Mutating a minibinder against UPF0102 protein BWY60_00855

The target was UPF0102 protein BWY60_00855, from the Terrabacteria group.

Target sequence: MKTSAKLLGTIGEQKSCDYLTEDGYEILEKNYRCKFGEIDIIAKKGGLIIFIEVKTRSKNNFCEPEESVNDFKIRHIRNCANYYIQQKELGDYEFNFDVISIIVKDKTMSLKHFRNCNI

Starting binder sequence: QNGPSEDVRTIINVKGIIVIADQIDNDKERVIKLAIPSLGIRKERKYKTKKELKKAYDALVKKLESL

The two are predicted to dock like this:
């Protein structure tokens, strides 16, 4: 169970990186960890740095697959992002928080990129 | 009007052939892009409204899933 979920998450993160790179982003970090939490992907395009949460699911029920990022996780992501910005001295950049939602079915993978989520 | 925006990519394995269908809707363009890299195929179609774009994209993906 955990192994399968971890493998699916890894595949989703890699497909997200491929998608972002094709859209002109430079991947700065994958699975960044600090004392405040984790950020799945950190990417840069020009003067914009985005902090990305990747949500991957293997089945399509009858509802949209994206789960809302809860307030607790949002605070951890924000704190971790602020730490990264200070550590790398990135104060001159603009920042967005994005979500990439992935659904994997038998022969399809659907990726939705939600830009500039206010978190 | 600066709300969250989304682009959609669907990657479909059609009998061993990878097909990529993108819905792109932003200030510069409102398009569906279709790519089949193994065959060197790239097609693009522009749309006038968000409603037309979404309807066409959903139909394209549904058709590809049925193959």
């Amino acid at each position: 169970m955990k192994t399968s979920a971890k493998l699916l998450g890894t595949i989703g993160e890699q497909k997200s990186c491929d998608y972002l790179t094709e859209d002109g982003y430079e991947i700065l970090e994958k699975n960044y960890r600090c004392k405040f939490g984790e950020i799945d992907i950190i990417a840069k395009k020009g003067g914009l740095i985005i902090f990305i949460e990747v949500k991957t699911r293997s089945k399509n029920n009858f509802c949209e697959p994206e789960e809302s990022v809860n307030d607790f996780k949002i605070r951890h992501i924000r704190n971790c992002a602020n730490y990264y910005i200070q550590q790398k001295e990135l104060g001159d950049y603009e920042f967005n928080f994005d979500v990439i939602s992935i659904i994997v079915k038998d022969k399809t993978m659907s990726l939705k990129h939600f830009r500039n989520c206010n978190i | 009007q600066n709300g969250p925006s989304e682009d959609v990519r669907t990657i479909i394995n059609v009998k061993g052939i990878i097909v990529i269908a993108d819905q792109i809707d932003n200030d510069k363009e409102r398009v569906i892009k279709l790519a089949i890299p193994s065959l060197g195929i790239r097609k693009e179609r522009k749309y006038k409204t968000k409603k037309e774009l979404k309807k066409a994209y959903d139909a394209l993906v549904k058709k590809l899933e049925s193959l």

All structures and binding effects described here were predicted by computation, and none was measured.

The first variant, with threonine in place of the binder's Ser5, was predicted to be harmless but no help, so the starting design remained the current lead. Ser5, in a loop, had made a backbone hydrogen bond with target Arg115, whereas threonine only grazed that region. Binder Glu65 also lost its salt bridge to target Lys105, suggesting that neither interaction was essential.

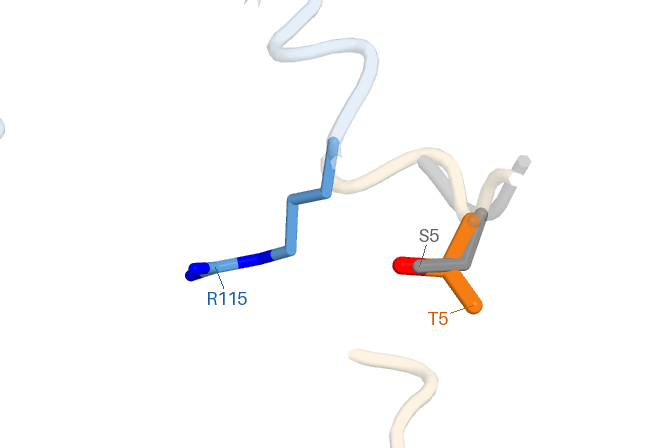
Threonine in place of Ser5 near target Arg115, with the old side chain gray, the new one orange and the target blue. Each close-up shows one of several predicted models, with close polar atoms joined by dashes; the text counts only contacts that most of the models share.

Valine in place of Asp7, threonine in place of Ile12 and phenylalanine in place of Leu67 together left predicted binding about the same and were not kept. Val7 gave up a salt bridge to target Arg115 but rested against target Tyr19, possibly an even trade. Thr12 met target Thr108 as isoleucine had, and position 67 stayed peripheral.

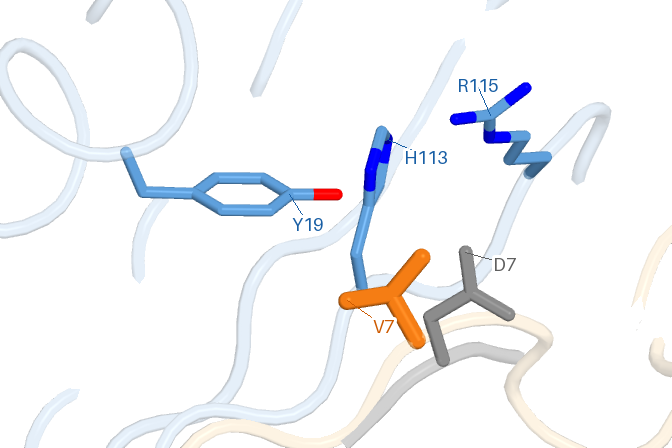
Valine in place of Asp7, with target Tyr19, His113 and Arg115.

Valine in place of Arg9, with tyrosine in place of Ile12, was disfavored by the calculation. In the binder's first strand, Arg9 had lain against target Tyr19, formed a salt bridge with target Glu22 and paired its backbone with target Leu111. Valine lacks that reach and charge, but the variant could not be placed reliably on the target, and the two mutations' effects could not be separated.

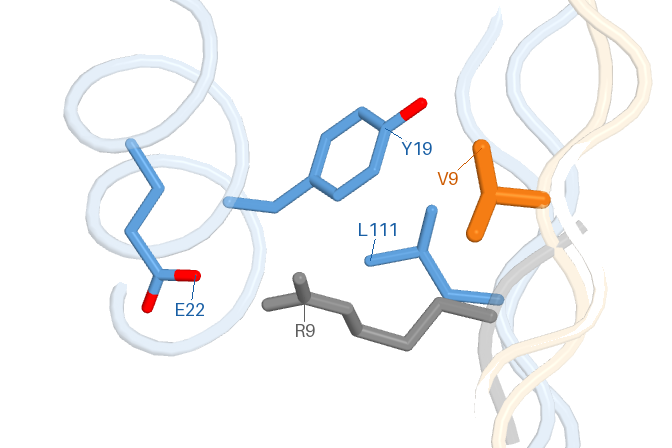
Valine in place of Arg9, overlaid on the earlier design's pose with target Tyr19, Glu22 and Leu111.

A variant with aspartate in place of both Glu6 and Ser66 was about level with the current lead by the score and was set aside. The shorter Asp6 lost glutamate's packing against target Phe114, and helix position 66 lost a faint contact with target Lys107. Both contacts appeared dispensable.

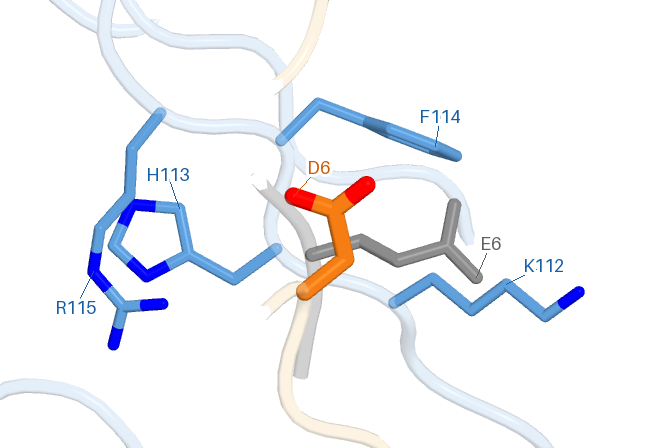
Aspartate in place of Glu6, with target Lys112, His113, Phe114 and Arg115.

Serine in place of Thr10 was predicted to improve binding, and this variant became the current lead. Both residues only brushed the target strand around Met109 and Ser110, so local contacts did not explain the gain. Elsewhere, binder Pro4 took over from Glu6 against target Phe114, while binder Glu65 exchanged packing for a hydrogen bond at target Thr108 and lost its salt bridge to target Lys105.

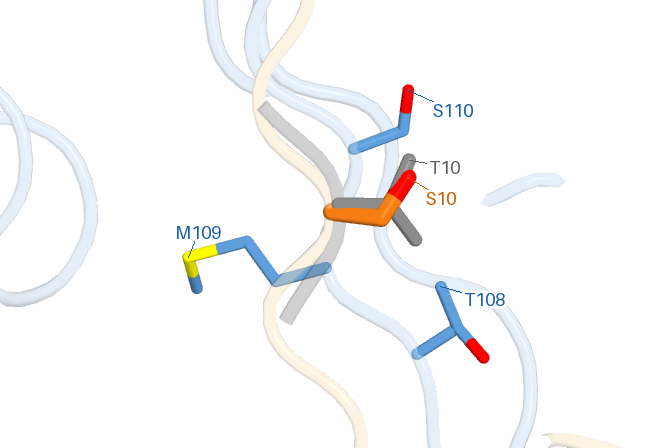
Serine in place of Thr10, with target Thr108, Met109 and Ser110.

Glutamate in place of Ile18, with serine in place of Ala35, was favored by the calculation, and both mutations entered the current lead. Ile18, in the second strand, had made no lasting contact, but glutamate formed a salt bridge with Lys15 on the target's helix. Ser35, in the third strand, stayed off the interface, and binder Pro4 left target Phe114. The new charge pair was the likelier cause, although this variant alone could not establish that.

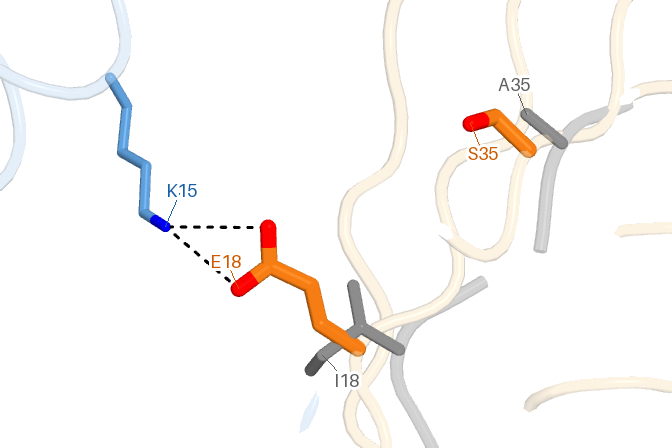
Glutamate in place of Ile18 and serine in place of Ala35, with target Lys15.

Threonine in place of Ser5, now with lysine in place of Glu29, made little difference to predicted binding, and neither was retained. Position 5 only skimmed the target with either side chain. The charge reversal at position 29, in the third strand, had no target partner before or after.

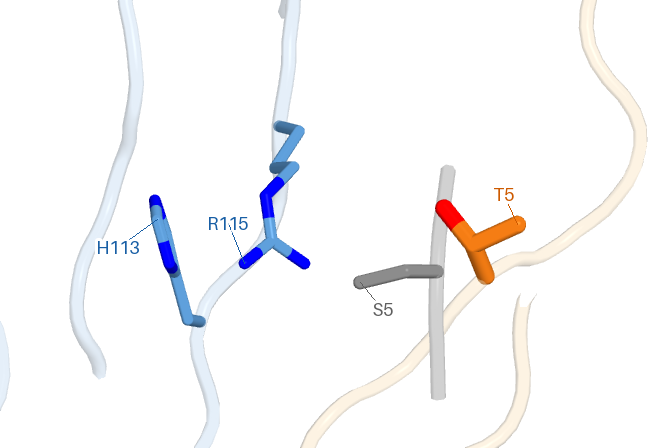
Threonine in place of Ser5, with target His113 and Arg115.

Valine in place of Ala21 was neutral by the score, leaving the current lead unchanged. Neither residue engaged the target from this second-strand site. Binder Ser5 regained its backbone hydrogen bond with target Arg115, to no evident benefit.

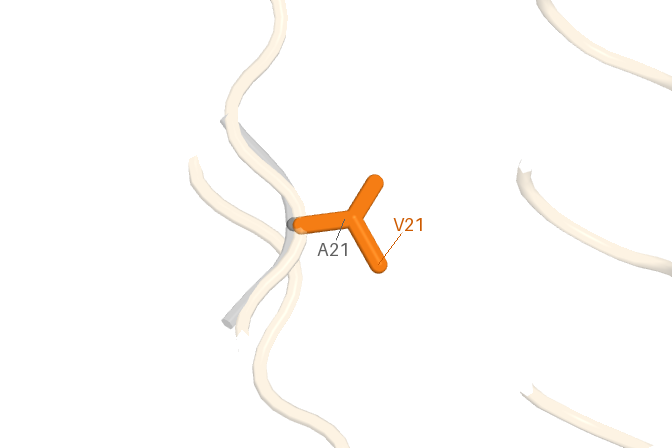
Valine in place of Ala21, with no target residue near enough to draw.

Aspartate in place of Glu65, with threonine in place of Leu67, was predicted to weaken binding. Asp65, on the binder's helix, kept the hydrogen bonds to target Lys107 and Thr108, but its shorter side chain put a negative charge near target Asp106. Since position 67 remained marginal, repulsion was a plausible explanation, though Asp65 was not tested alone.

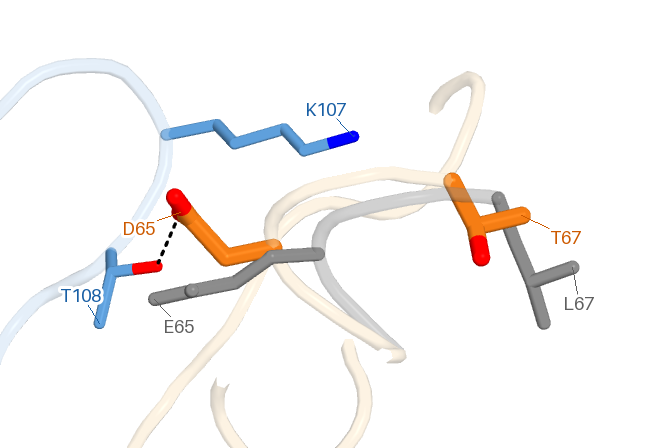
Aspartate in place of Glu65 and threonine in place of Leu67, with target Lys107 and Thr108.

Alanine in place of Glu52 was predicted to be harmless, and the current lead stayed as it was. This helix position had no persistent contact with the target, with or without its charge.

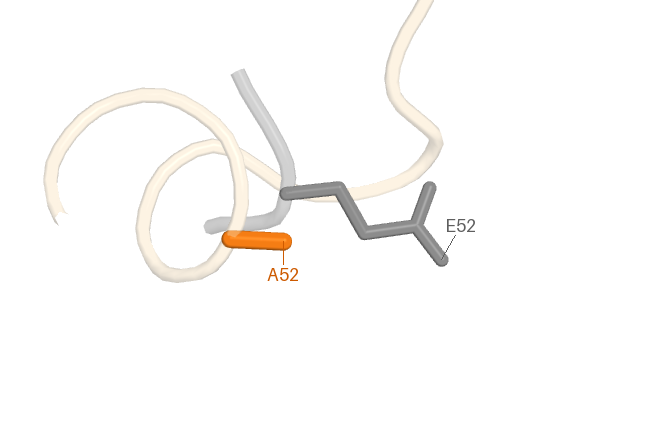
Alanine in place of Glu52, with no target residue near enough to draw.

Phenylalanine in place of Arg9 was predicted to impair binding severely. No reliable bound arrangement emerged, so the new contacts were unknown. An aromatic ring might pack against target Tyr19, but it cannot form arginine's salt bridge with target Glu22, which suggested that bulk alone was insufficient here.

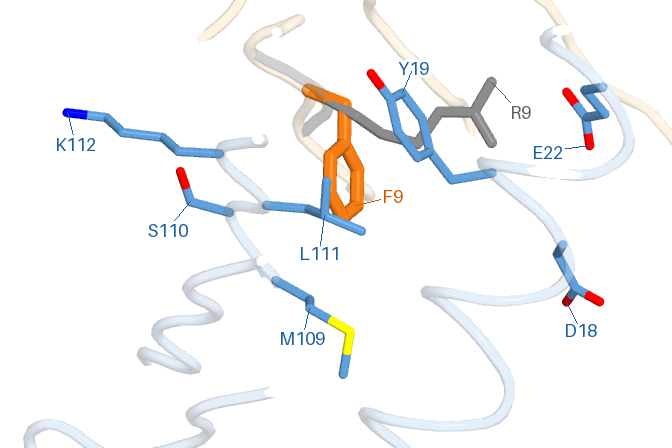
Phenylalanine in place of Arg9, overlaid on the earlier design's pose with target residues including Tyr19, Glu22 and Leu111.

The next variant combined asparagine in place of Ser10, leucine in place of Asp25 and alanine in place of Glu52. It was superior by the score, and all three mutations passed into the current lead. Where serine had hardly reached the target, Asn10 packed against target Thr108 and Ser110 and hydrogen-bonded to the latter. An amide suits such hydroxyl-bearing neighbors. Positions 25 and 52 lay off the interface and Ala52 alone had been neutral, so Asn10 was the probable contributor, though a role for Leu25 was not excluded.

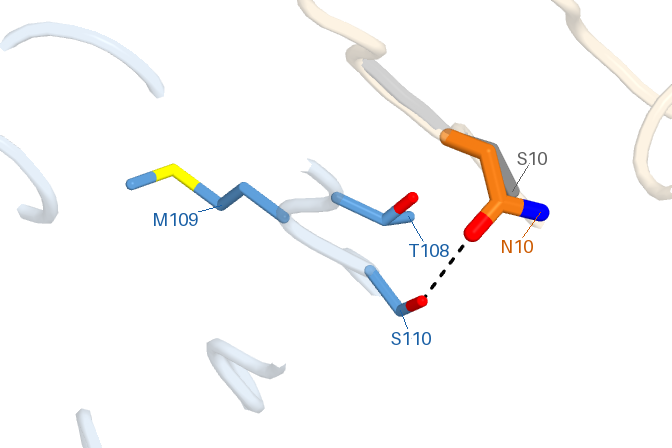
Asparagine in place of Ser10, with target Thr108, Met109 and Ser110.

Isoleucine in place of Asn10 was strongly disfavored by the calculation. It still touched target Ser110 but lost the hydrogen bond there and the packing against target Thr108, which also lost its hydrogen bond with binder Glu65. Given that serine had earlier outperformed threonine, the site seemed to prefer a polar side chain without a branch next to the backbone.

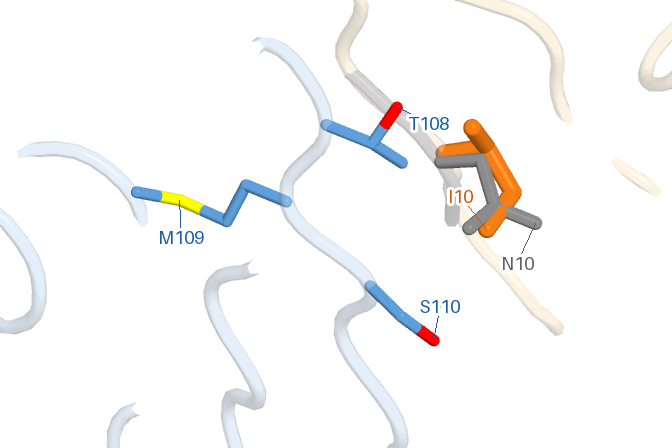
Isoleucine in place of Asn10, with target Thr108, Met109 and Ser110.

Methionine in place of Ile11, with arginine in place of Ile12, was predicted to be very harmful. Met11 held on to target Met109 but no longer lay against target Lys15, while Arg12 brought a positive charge close to target Lys107. That lysine's backbone hydrogen bonds with binder Asn13 and Glu65 disappeared, as did binder Asn10's packing on target Thr108. New contacts near the binder's N terminus evidently did not compensate. Repulsion may have loosened the strand pairing, but either mutation could have contributed.

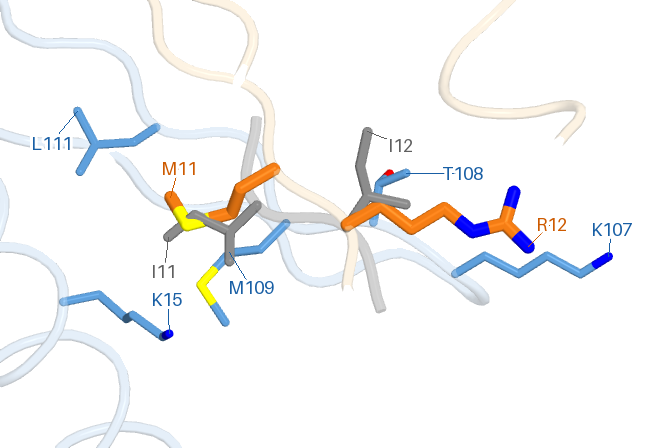
Methionine in place of Ile11 and arginine in place of Ile12, with target Lys15, Lys107, Thr108, Met109 and Leu111.

Alanine in place of Glu18 was inferior to the current lead by the score. The salt bridge to target Lys15 vanished, along with binder Ile11's packing against the same lysine. This single mutation supported the value of Glu18, which may both attract the lysine's charged tip and hold its hydrocarbon stem against Ile11.

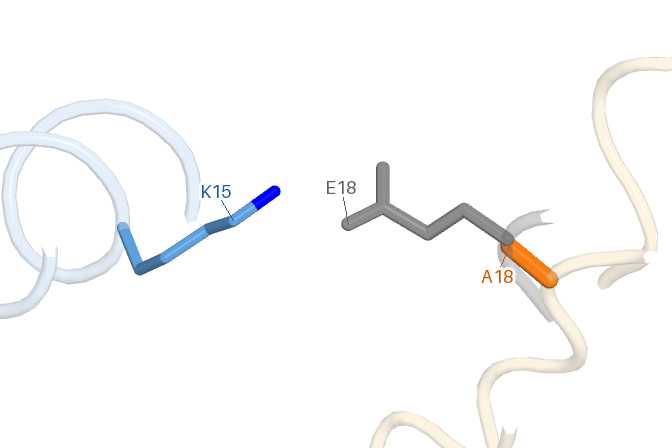
Alanine in place of Glu18, with target Lys15.

Serine in place of Ile12 was predicted to weaken binding greatly. Isoleucine had nestled against target Lys107 and Thr108, which serine scarcely reached, and neighboring binder Asn10 lost its packing and its hydrogen bond. Threonine had been tolerated here in an earlier combination, so the position may need a beta-branched side chain, which supplies bulk and favors strand geometry.

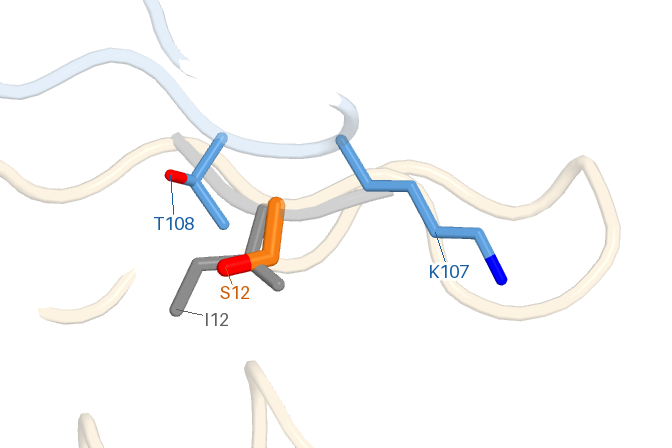
Serine in place of Ile12, with target Lys107 and Thr108.

Lysine in place of Arg9, with valine in place of Ile12, was far inferior by the score. Val12 preserved isoleucine's contacts, but Lys9 kept only the backbone bond to target Leu111, losing target Tyr19 and Glu22. Binder Ile11 and Glu18 also let go of target Lys15, while binder Asp7 and Glu65 gained contacts. The pattern pointed to position 9 without isolating it: arginine's longer reach and flat guanidinium group may matter as well as its charge.

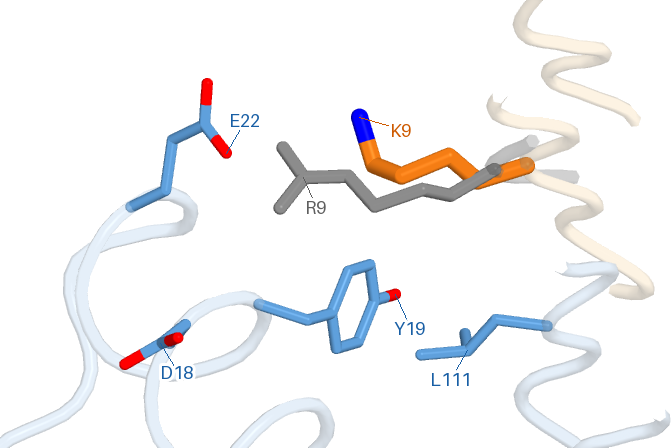
Lysine in place of Arg9, with target Asp18, Tyr19, Glu22 and Leu111.

Glutamate in place of Asp7, with arginine in place of Glu18, was predicted to impair binding sharply. Glu7 retained the salt bridge to target Arg115 and added a backbone bond to target His113. Arg18 found no partner, being unable to pair with the like-charged target Lys15. Binder Ser5, Ile11 and Ile12 also lost interactions with target Arg115, Lys15 and Lys107, respectively. The charge reversal was the likelier cause, in keeping with the result for alanine at that position.

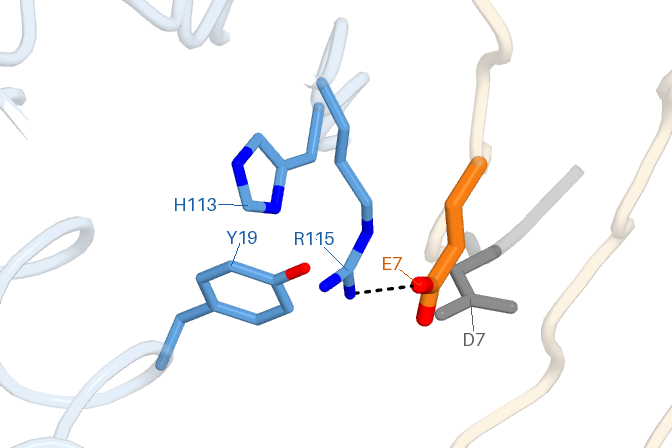
Glutamate in place of Asp7, with target Tyr19, His113 and Arg115.

Serine in place of Asn10, phenylalanine in place of Gln23 and asparagine in place of Lys28 were together disfavored by the calculation. Serine gave up the packing against target Thr108 and Ser110 and the hydrogen bond to the latter, although binder Asp7 gained a backbone bond to target His113. Positions 23 and 28 stayed clear of the target, so losing Asn10 was the simplest explanation.

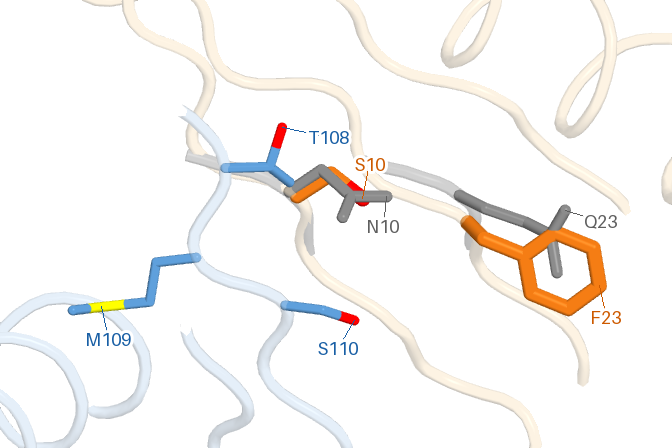
Serine in place of Asn10 and phenylalanine in place of Gln23, with target Thr108, Met109 and Ser110.

The best design overall carried asparagine in place of Thr10, glutamate in place of Ile18, leucine in place of Asp25, serine in place of Ala35 and alanine in place of Glu52. It was far superior to the starting design by the score, and its interface was predicted with confidence.

Final binder sequence: QNGPSEDVRNIINVKGIEVIADQILNDKERVIKLSIPSLGIRKERKYKTKKALKKAYDALVKKLESL

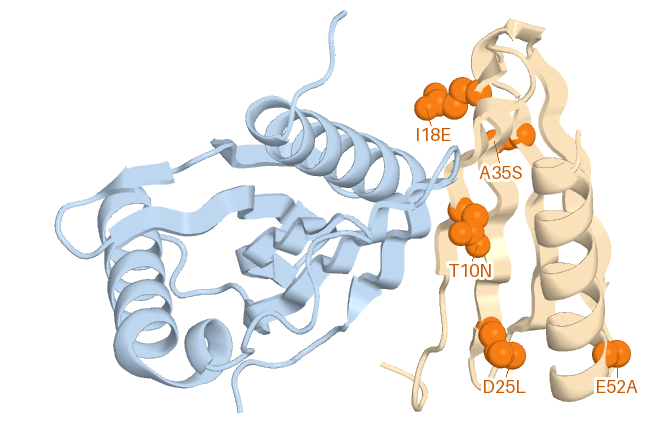
The final complex, with the target pale blue, the binder pale orange and the side chains that differ from the start as orange spheres.

The predictions favored a binder whose first strand paired with the target's, through backbone hydrogen bonds from binder Arg9, Ile11 and Asn13 to target Leu111, Met109 and Lys107, respectively. Along that strand, they favored arginine at position 9 to reach target Tyr19 and Glu22, and asparagine at 10 to meet target Thr108 and Ser110. Isoleucine at 11 supplied hydrophobic packing against target Lys15 and Met109, and position 12 appeared to need a beta-branched residue such as isoleucine against target Lys107 and Thr108. Beyond the strand, glutamate was preferred at 18, to pair with target Lys15, and probably at 65, to bond with target Lys107 and Thr108.

The calculations argued against phenylalanine at binder position 9, isoleucine at 10, serine at 12 and alanine at 18. Combined mutations also cast doubt on valine or lysine at 9, methionine at 11, and charges matching those of nearby target residues, namely arginine at 12 or 18 and aspartate at 65. Loop positions 5 to 7 tolerated several substitutions, and the single mutations away from the interface changed predicted binding little.